# Substitutions in a minibinder against a DUF3168 protein

Target, a DUF3168 domain-containing protein from Planctomyces sp. SH-PL14: MSVQAAICEVLAANADVVALVEQRIRPSRMDPNDPRPFVVVKATETPWKGLSGGRAKSGEAKLFMTAVSESTEAEAHAIAEAVRAAVSKFRGLKSDRIITAAWEDDTEGDWDPVQNGGCDGDWWLETVGFVLNWKRPE

Starting minibinder, 78 residues: SDEERKRLEKELTDFVDRKFDAGEIFDDEDAARIRRIVERLNELPSYRDDPLTVKVNKNGIMRVYDKNDELVMSALLN

In silico complex, binder last:
Amino acid sequence: MSVQAAICEVLAANADVVALVEQRIRPSRMDPNDPRPFVVVKATETPWKGLSGGRAKSGEAKLFMTAVSESTEAEAHAIAEAVRAAVSKFRGLKSDRIITAAWEDDTEGDWDPVQNGGCDGDWWLETVGFVLNWKRPE
Amino acid sequence: SDEERKRLEKELTDFVDRKFDAGEIFDDEDAARIRRIVERLNELPSYRDDPLTVKVNKNGIMRVYDKNDELVMSALLN
């Protein structure tokens, strides 16, 4: 299990997200043939090393959530705003991860599908980034 | 000495763990406390050549790294 799976569950249980993408929540990557609109969820965990002993059960995760629409920039933005809201205040247990904090962070990693491509093309992308604190249940 | 090192390491770890486990947000006073403990550790012989590094990104994520740039701990600041 993972923070990625936990966040997929958070999104799948959120009414505003579901209203926009139903259950089209894709972990890690998208299939070119996946029905639109959808959201791709990618998370990379970094366990804390600690100083005085291992803290393998706690850590940080970098989360990217990319909204994908073939219809409009506005739809991609609406999905991005829905996933942003769903994660921003979530605290609790999903899967085998307890999410203890969530902080939106646009300074680390690549999250700019809207910068130049959001005006044209076959589809629209918007990415929201977070840093999460997590721990494993006892 | 060695006892001072262990005391400071435990003080830092216990402080961060307590707030993390309680789901508390770290304020400016907490951040200053973390920086002070790290500074004291970095003055000790064990850390003199291999100091801990504290970084805060523009969104308020404080991270402490070891000599190998591995994440020791992180704190989300208010």

The site spans several target strands and their adjoining loops. It offers hydrophobic side chains (W48, L51, W103, V131), acidic ones (E60, D105, D106, E108), and the polar or basic K49, N133 and K135. The binder meets it with its first helix, three strands and nearby loops.

All structures and binding effects here come from computation, not measurement. Every substitution is in the binder, and each design is built on and compared with the working design, the best so far.

## Design 1

What, is the binding consequence of I61R?

Prediction: Improvement. In the binder's second strand, isoleucine rests against target W103, D105 and V131. Arginine keeps the V131 contact, forms a salt bridge with target E60 and hydrogen-bonds to target N133. Its long stem and charged tip probably suit this mixed surface, outweighing hydrogen bonds lost by binder N57 and N59. I61R is carried forward.

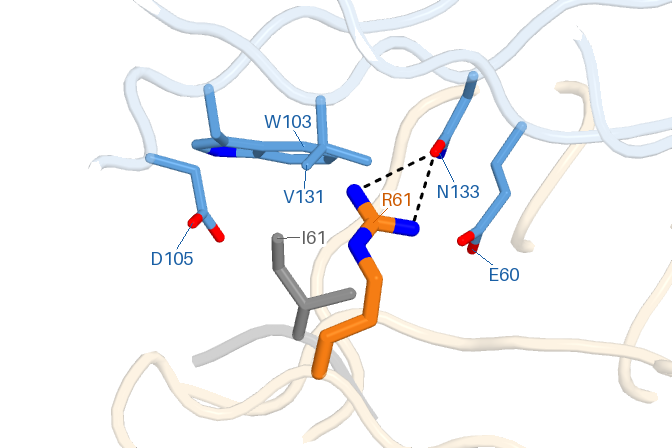
I61R beside target E60, W103, V131 and N133, with the old side chain gray, the new one orange and target residues blue. Each close-up shows one of several predicted models, with close polar atoms joined by dashes; a bond that most other predictions lack is treated as absent in the text.

## Design 2

Should R61K go into the affinity-maturation round?

Prediction: No; it seems to undermine binding severely. Lysine still reaches target E60 and N133, but leans on W103 instead of V131. Such similar contacts hardly explain so large a loss, though arginine's broad, flat tip may offer better hydrogen-bond geometry. R61 stays.

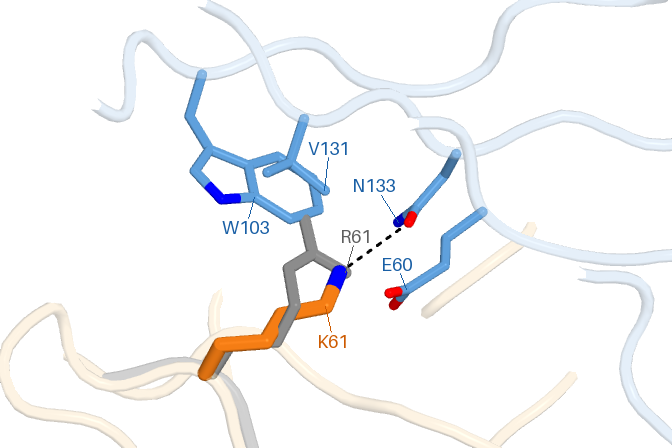
R61K among target E60, W103, V131 and N133.

## Design 3

Would R63M bind the target any differently from the working design?

Prediction: Yes, far more weakly. Binder R63, also in the second strand, forms salt bridges with target E60 and E108, whereas methionine finds no lasting partner. New bridges from binder K58 to target D106 and E108 do not compensate, suggesting that this acidic patch favors arginine at 63. R63 stays.

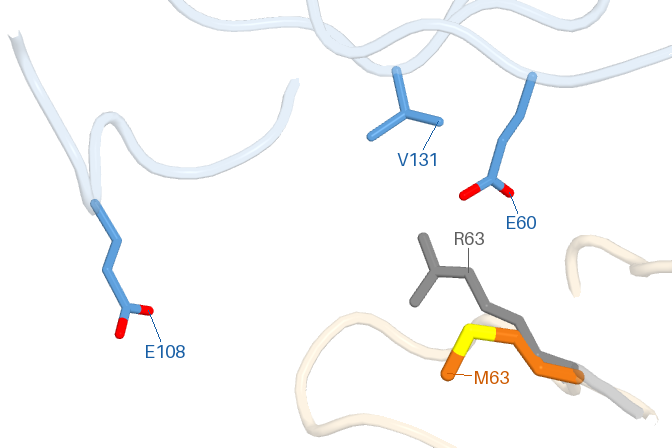
R63M near target E60, E108 and V131.

## Design 4

Does E9R+E70W make this a better binder?

Prediction: No, a much worse one. Binder E9, in the first helix, touches target L51 and hydrogen-bonds to S52, while binder loop residue E70 pairs with target K49. The variant cannot be placed reliably on the target, so its contacts are unknown and neither substitution can be singled out. Both are dropped.

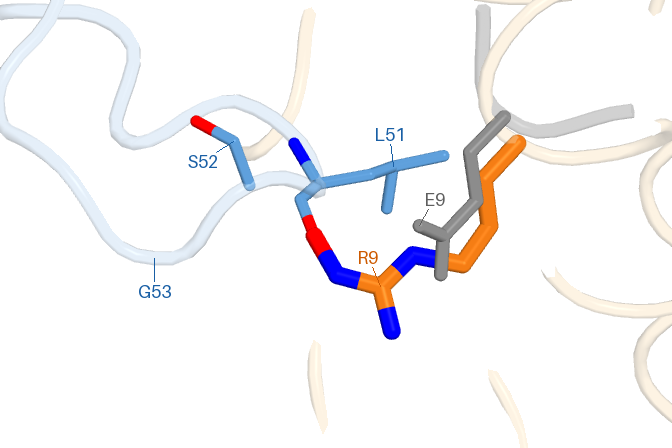
E9R near target L51, S52 and G53.

## Design 5

Is the binder improved by L71E+V72P?

Prediction: It appears not; binding worsens sharply. Binder L71 and V72 make backbone hydrogen bonds with target K49 and G50, and the leucine lies against target T46, W48 and E60. No dependable complex emerges for the variant. Proline lacks a backbone NH and glutamate would bring like charge toward target E60, so either could be responsible. Neither is kept.

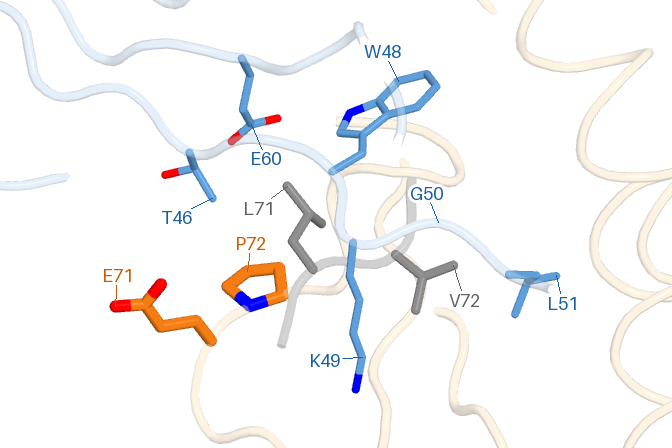
L71E+V72P laid onto the earlier design's pose, beside target T46, W48, K49, G50 and E60.

## Design 6

What, in brief, is the binding consequence of L12A+I25E+R63K+L76V?

Prediction: Steep decline. In the working design, binder L12 grazes target L51, I25 and L76 meet target W103, and R63 bridges to target E60 and E108. The variant's binding mode is uncertain. Lost hydrophobic bulk or the lost arginine could matter, but their effects cannot be separated. The set is discarded.

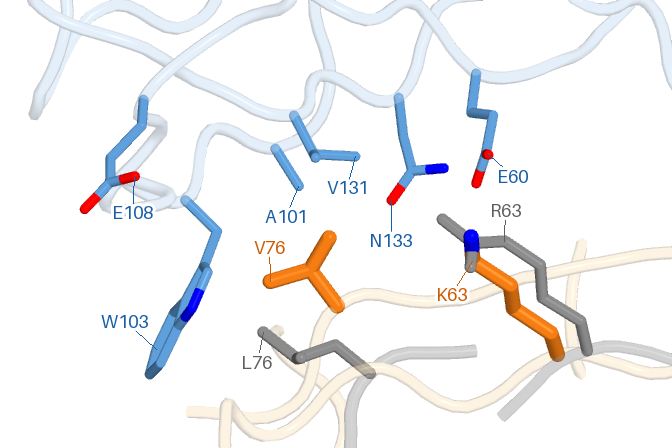
R63K and L76V with target E60, W103, E108 and V131.

## Design 7

Should D17E+F20H go into the affinity-maturation round?

Prediction: Yes; it seems to boost binding. Both positions lie in the first helix. The longer glutamate settles against target W48, which aspartate only brushes. Histidine preserves phenylalanine's contacts with target W48 and N133 and adds a hydrogen bond to the backbone of target G59. Either gain might offset the salt bridge lost between binder D21 and target K135. Both substitutions join the working design.

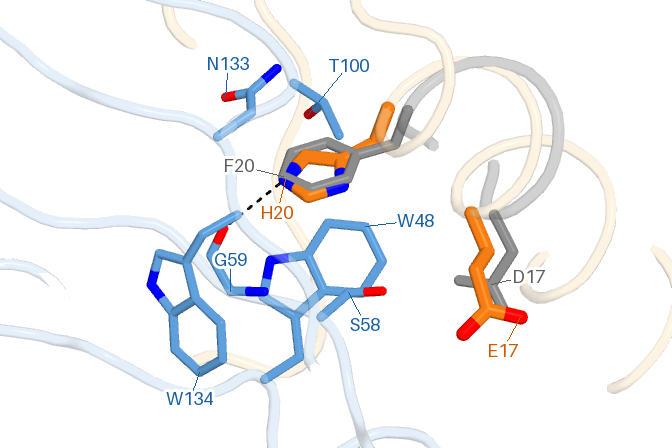
D17E+F20H beside target W48, G59, T100 and N133.

## Design 8

Would E9Q+E17K+L71F+L76F bind any differently from the working design?

Prediction: Yes, much more weakly. Binder Q9 loses the hydrogen bond to target S52, K17 gains one to target S58, F71 extends its reach to target P47, and F76 remains on target W103. Elsewhere, binder N57 and R63 let go of target E108. These mixed changes identify no clear culprit, and none of the substitutions is kept.

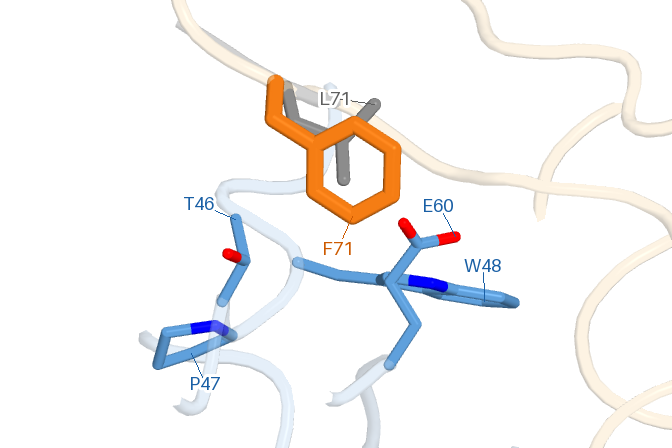
L71F against target T46, P47, W48 and E60.

## Design 9

Does N57D+L76Q make this a better binder?

Prediction: No, it is about the same. In the first strand, N57D exchanges a hydrogen bond to target E108 for a like-charge approach to target D105. In the third, glutamine touches target W103 as leucine does. New salt bridges, from binder K58 to target E108 and binder D21 to target K135, may balance the losses. The working design stands.

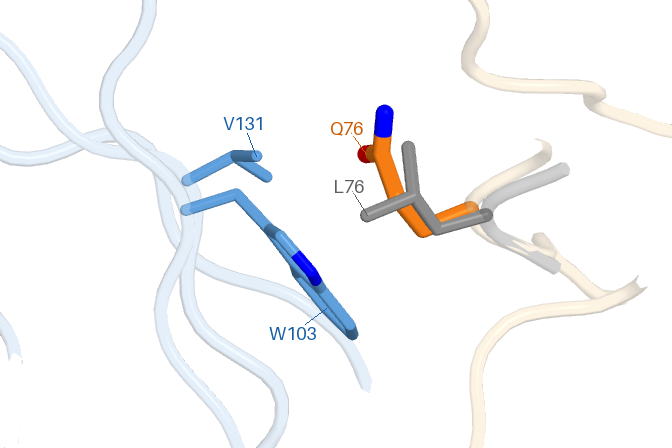
L76Q beside target W103 and V131.

## Design 10

Is the binder improved by R61E?

Prediction: It appears not; binding worsens. Glutamate touches target W103 but gives up arginine's links to E60, V131 and N133, and places negative charge near E60. Repulsion plausibly contributes, although lysine's poor result shows that charge is not the whole explanation. R61 stays.

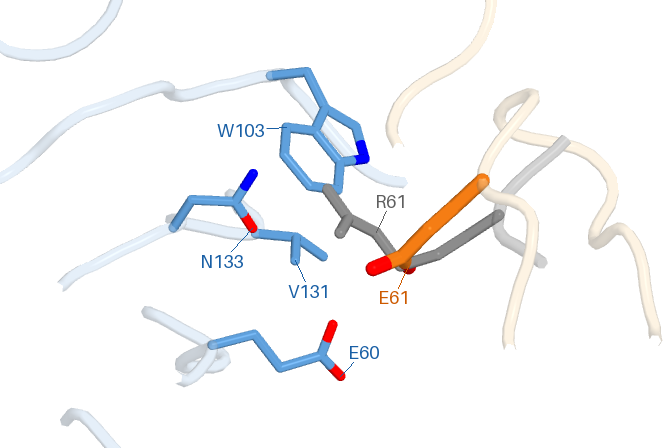
R61E among target E60, W103, V131 and N133.

## Design 11

What does K10R+I25T+V64I+L76Q do for binding?

Prediction: Improvement. Binder positions 10 (first helix) and 64 (second strand) have no persistent target contact before or after. T25, in a loop, and Q76 maintain their predecessors' contact with target W103 using more polar side chains. Binder H20 gains contact with target S58, while binder N57 and R63 lose their bonds to target E108. The contacts do not readily explain the gain, and no single substitution earns the credit. All four are carried forward.

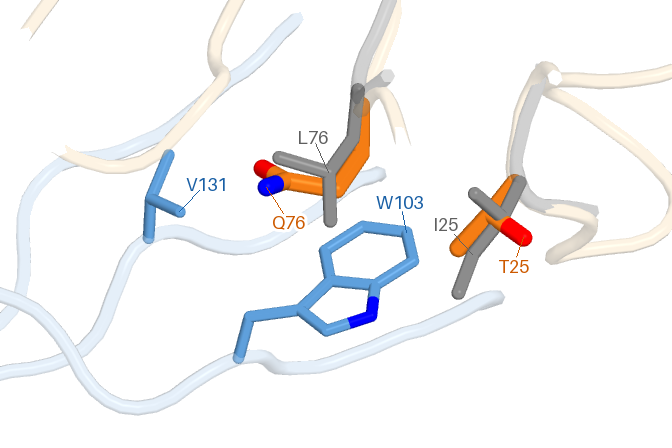
I25T and L76Q near target W103 and V131.

## Design 12

Should E70K go into the affinity-maturation round?

Prediction: Optional; binding seems unaffected. Reversing this loop charge removes the salt bridge to target K49 and leaves only a glancing contact. That bridge apparently contributes little, perhaps because water competes for both charges. The working design retains E70.

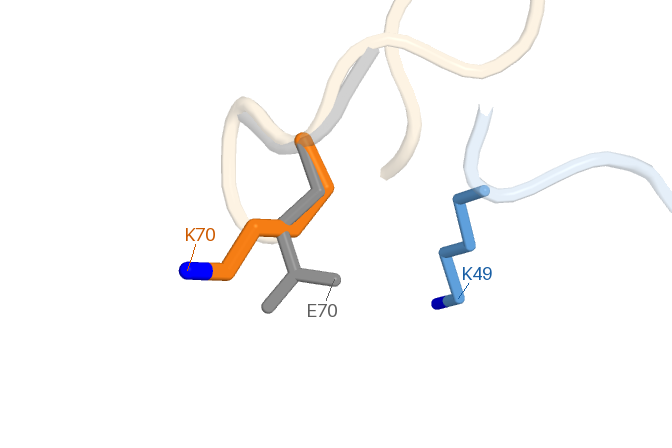
E70K beside target K49.

## Design 13

Would A22S change how the binder holds the target?

Prediction: No, essentially not. This first-helix alanine has no regular target partner, and serine only skims target T100. A hydroxyl at the fringe of the interface probably has little to act on. A22 stays.

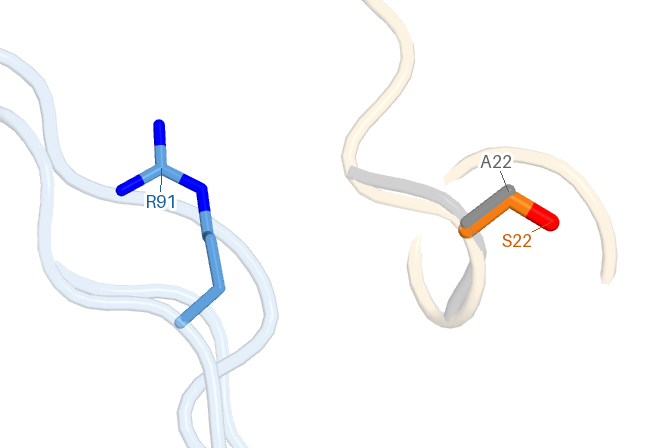
A22S shown with target R91.

## Design 14

Does D21E+E24Y+R61K+L71A make this a better binder?

Prediction: No, a far worse one. Beforehand, binder D21 contacts target S58 and K135, and binder E24 lightly touches target W103; afterward, no trustworthy arrangement emerges. R61K is already unfavorable alone, and alanine at 71 would presumably lose leucine's fit against target T46, W48 and E60, but each substitution's share is unknown. All are dropped.

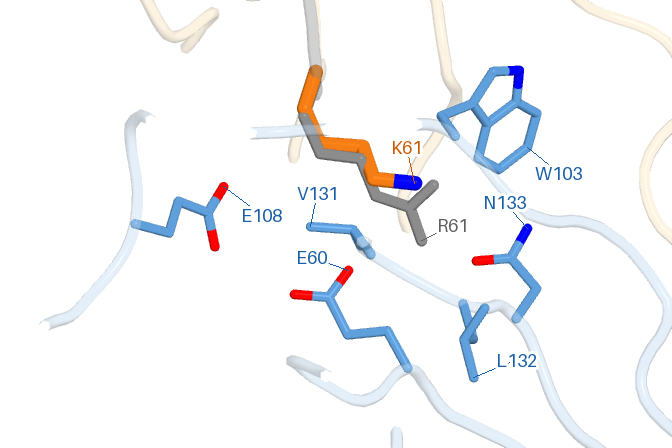
R61K with target E60, W103, V131 and N133.

## Design 15

Is the binder improved by M73V?

Prediction: It appears not; little changes. In the third strand, methionine spans target W48 and L51, while the shorter valine reaches only W48. Binder T13 picks up contact with L51, which may compensate. M73 stays.

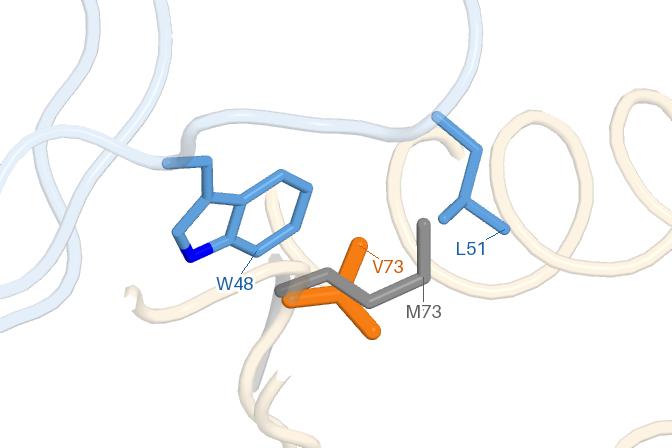
M73V beside target W48 and L51.

## Design 16

What, is the binding consequence of E9D+A22L+L52F+L71W?

Prediction: Decline. Binder D9 and F52 stay on target L51, D9 adds a hydrogen bond to target S52, and L22 finds no steady partner. Binder W71 keeps the backbone bond to target K49 but loses contact with target W48, and binder R63 no longer nestles against target E60. The bulky indole may fit poorly, though it is not tested alone. The set is discarded.

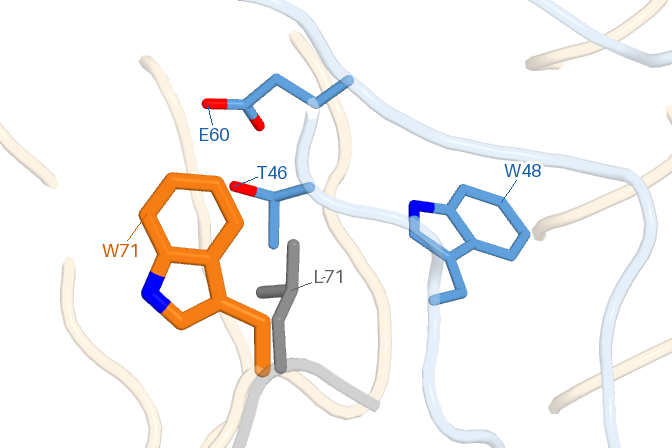
L71W near target T46, W48 and E60.

## Design 17

Should E9Q+H20S go into the affinity-maturation round?

Prediction: Optional; binding seems about the same. Glutamine stays against target L51 and hydrogen-bonds to its backbone. Serine keeps the backbone bond to target T100 but loses histidine's contacts with W48, S58, G59 and N133. New links from binder D21 to target K135 and binder N59 to target D106 may compensate, or the ring may be dispensable. The working design stands.

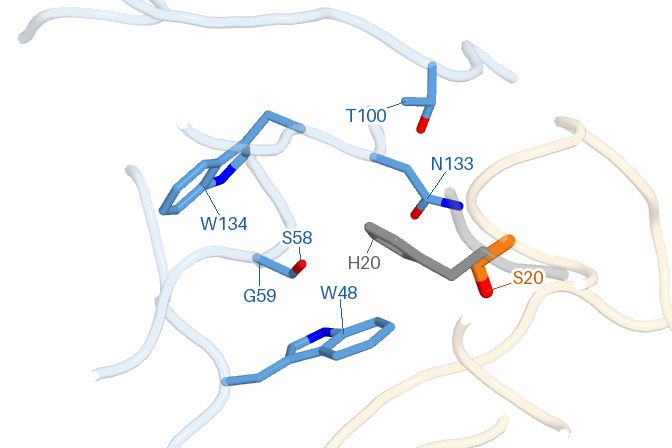
H20S with target W48, S58, G59, T100 and N133.

## The resulting binder

The best overall is design 11, which carries K10R+D17E+F20H+I25T+I61R+V64I+L76Q. It is predicted to bind far better than the start, with a confidently modelled interface.

Final sequence: SDEERKRLERELTDFVERKHDAGETFDDEDAARIRRIVERLNELPSYRDDPLTVKVNKNGRMRIYDKNDELVMSAQLN

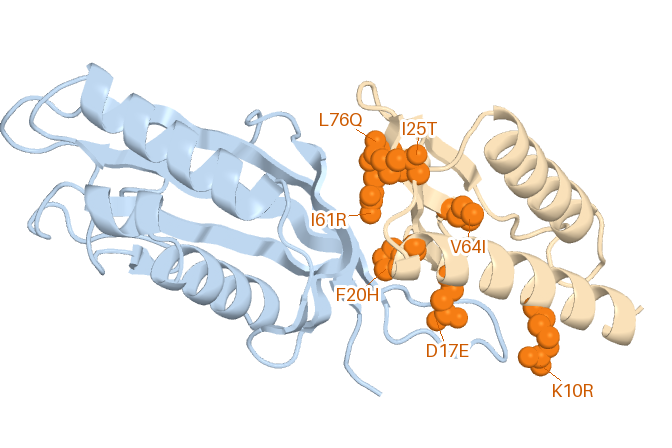
The final complex, target pale blue and binder pale orange, with side chains that differ from the start as orange spheres.

## What this target wants

The predictions most clearly favor arginines at binder positions 61 and 63, both paired with target E60, with R61 also reaching target V131 and N133. They also support keeping binder L71 and V72, which pair their backbones with target K49 and G50 and cover W48 and L51. Every design replacing L71 fares worse, though always alongside other substitutions.

Binder E17 and H20 are favored together against target W48, and the polar T25 and Q76 are accommodated at target W103. Binder positions 20, 22, 70 and 73 show some latitude.

For predicted binding, avoid lysine or glutamate at 61 and methionine at 63. On less direct evidence, also avoid proline at 72 and charged, tiny or aromatic side chains at 71.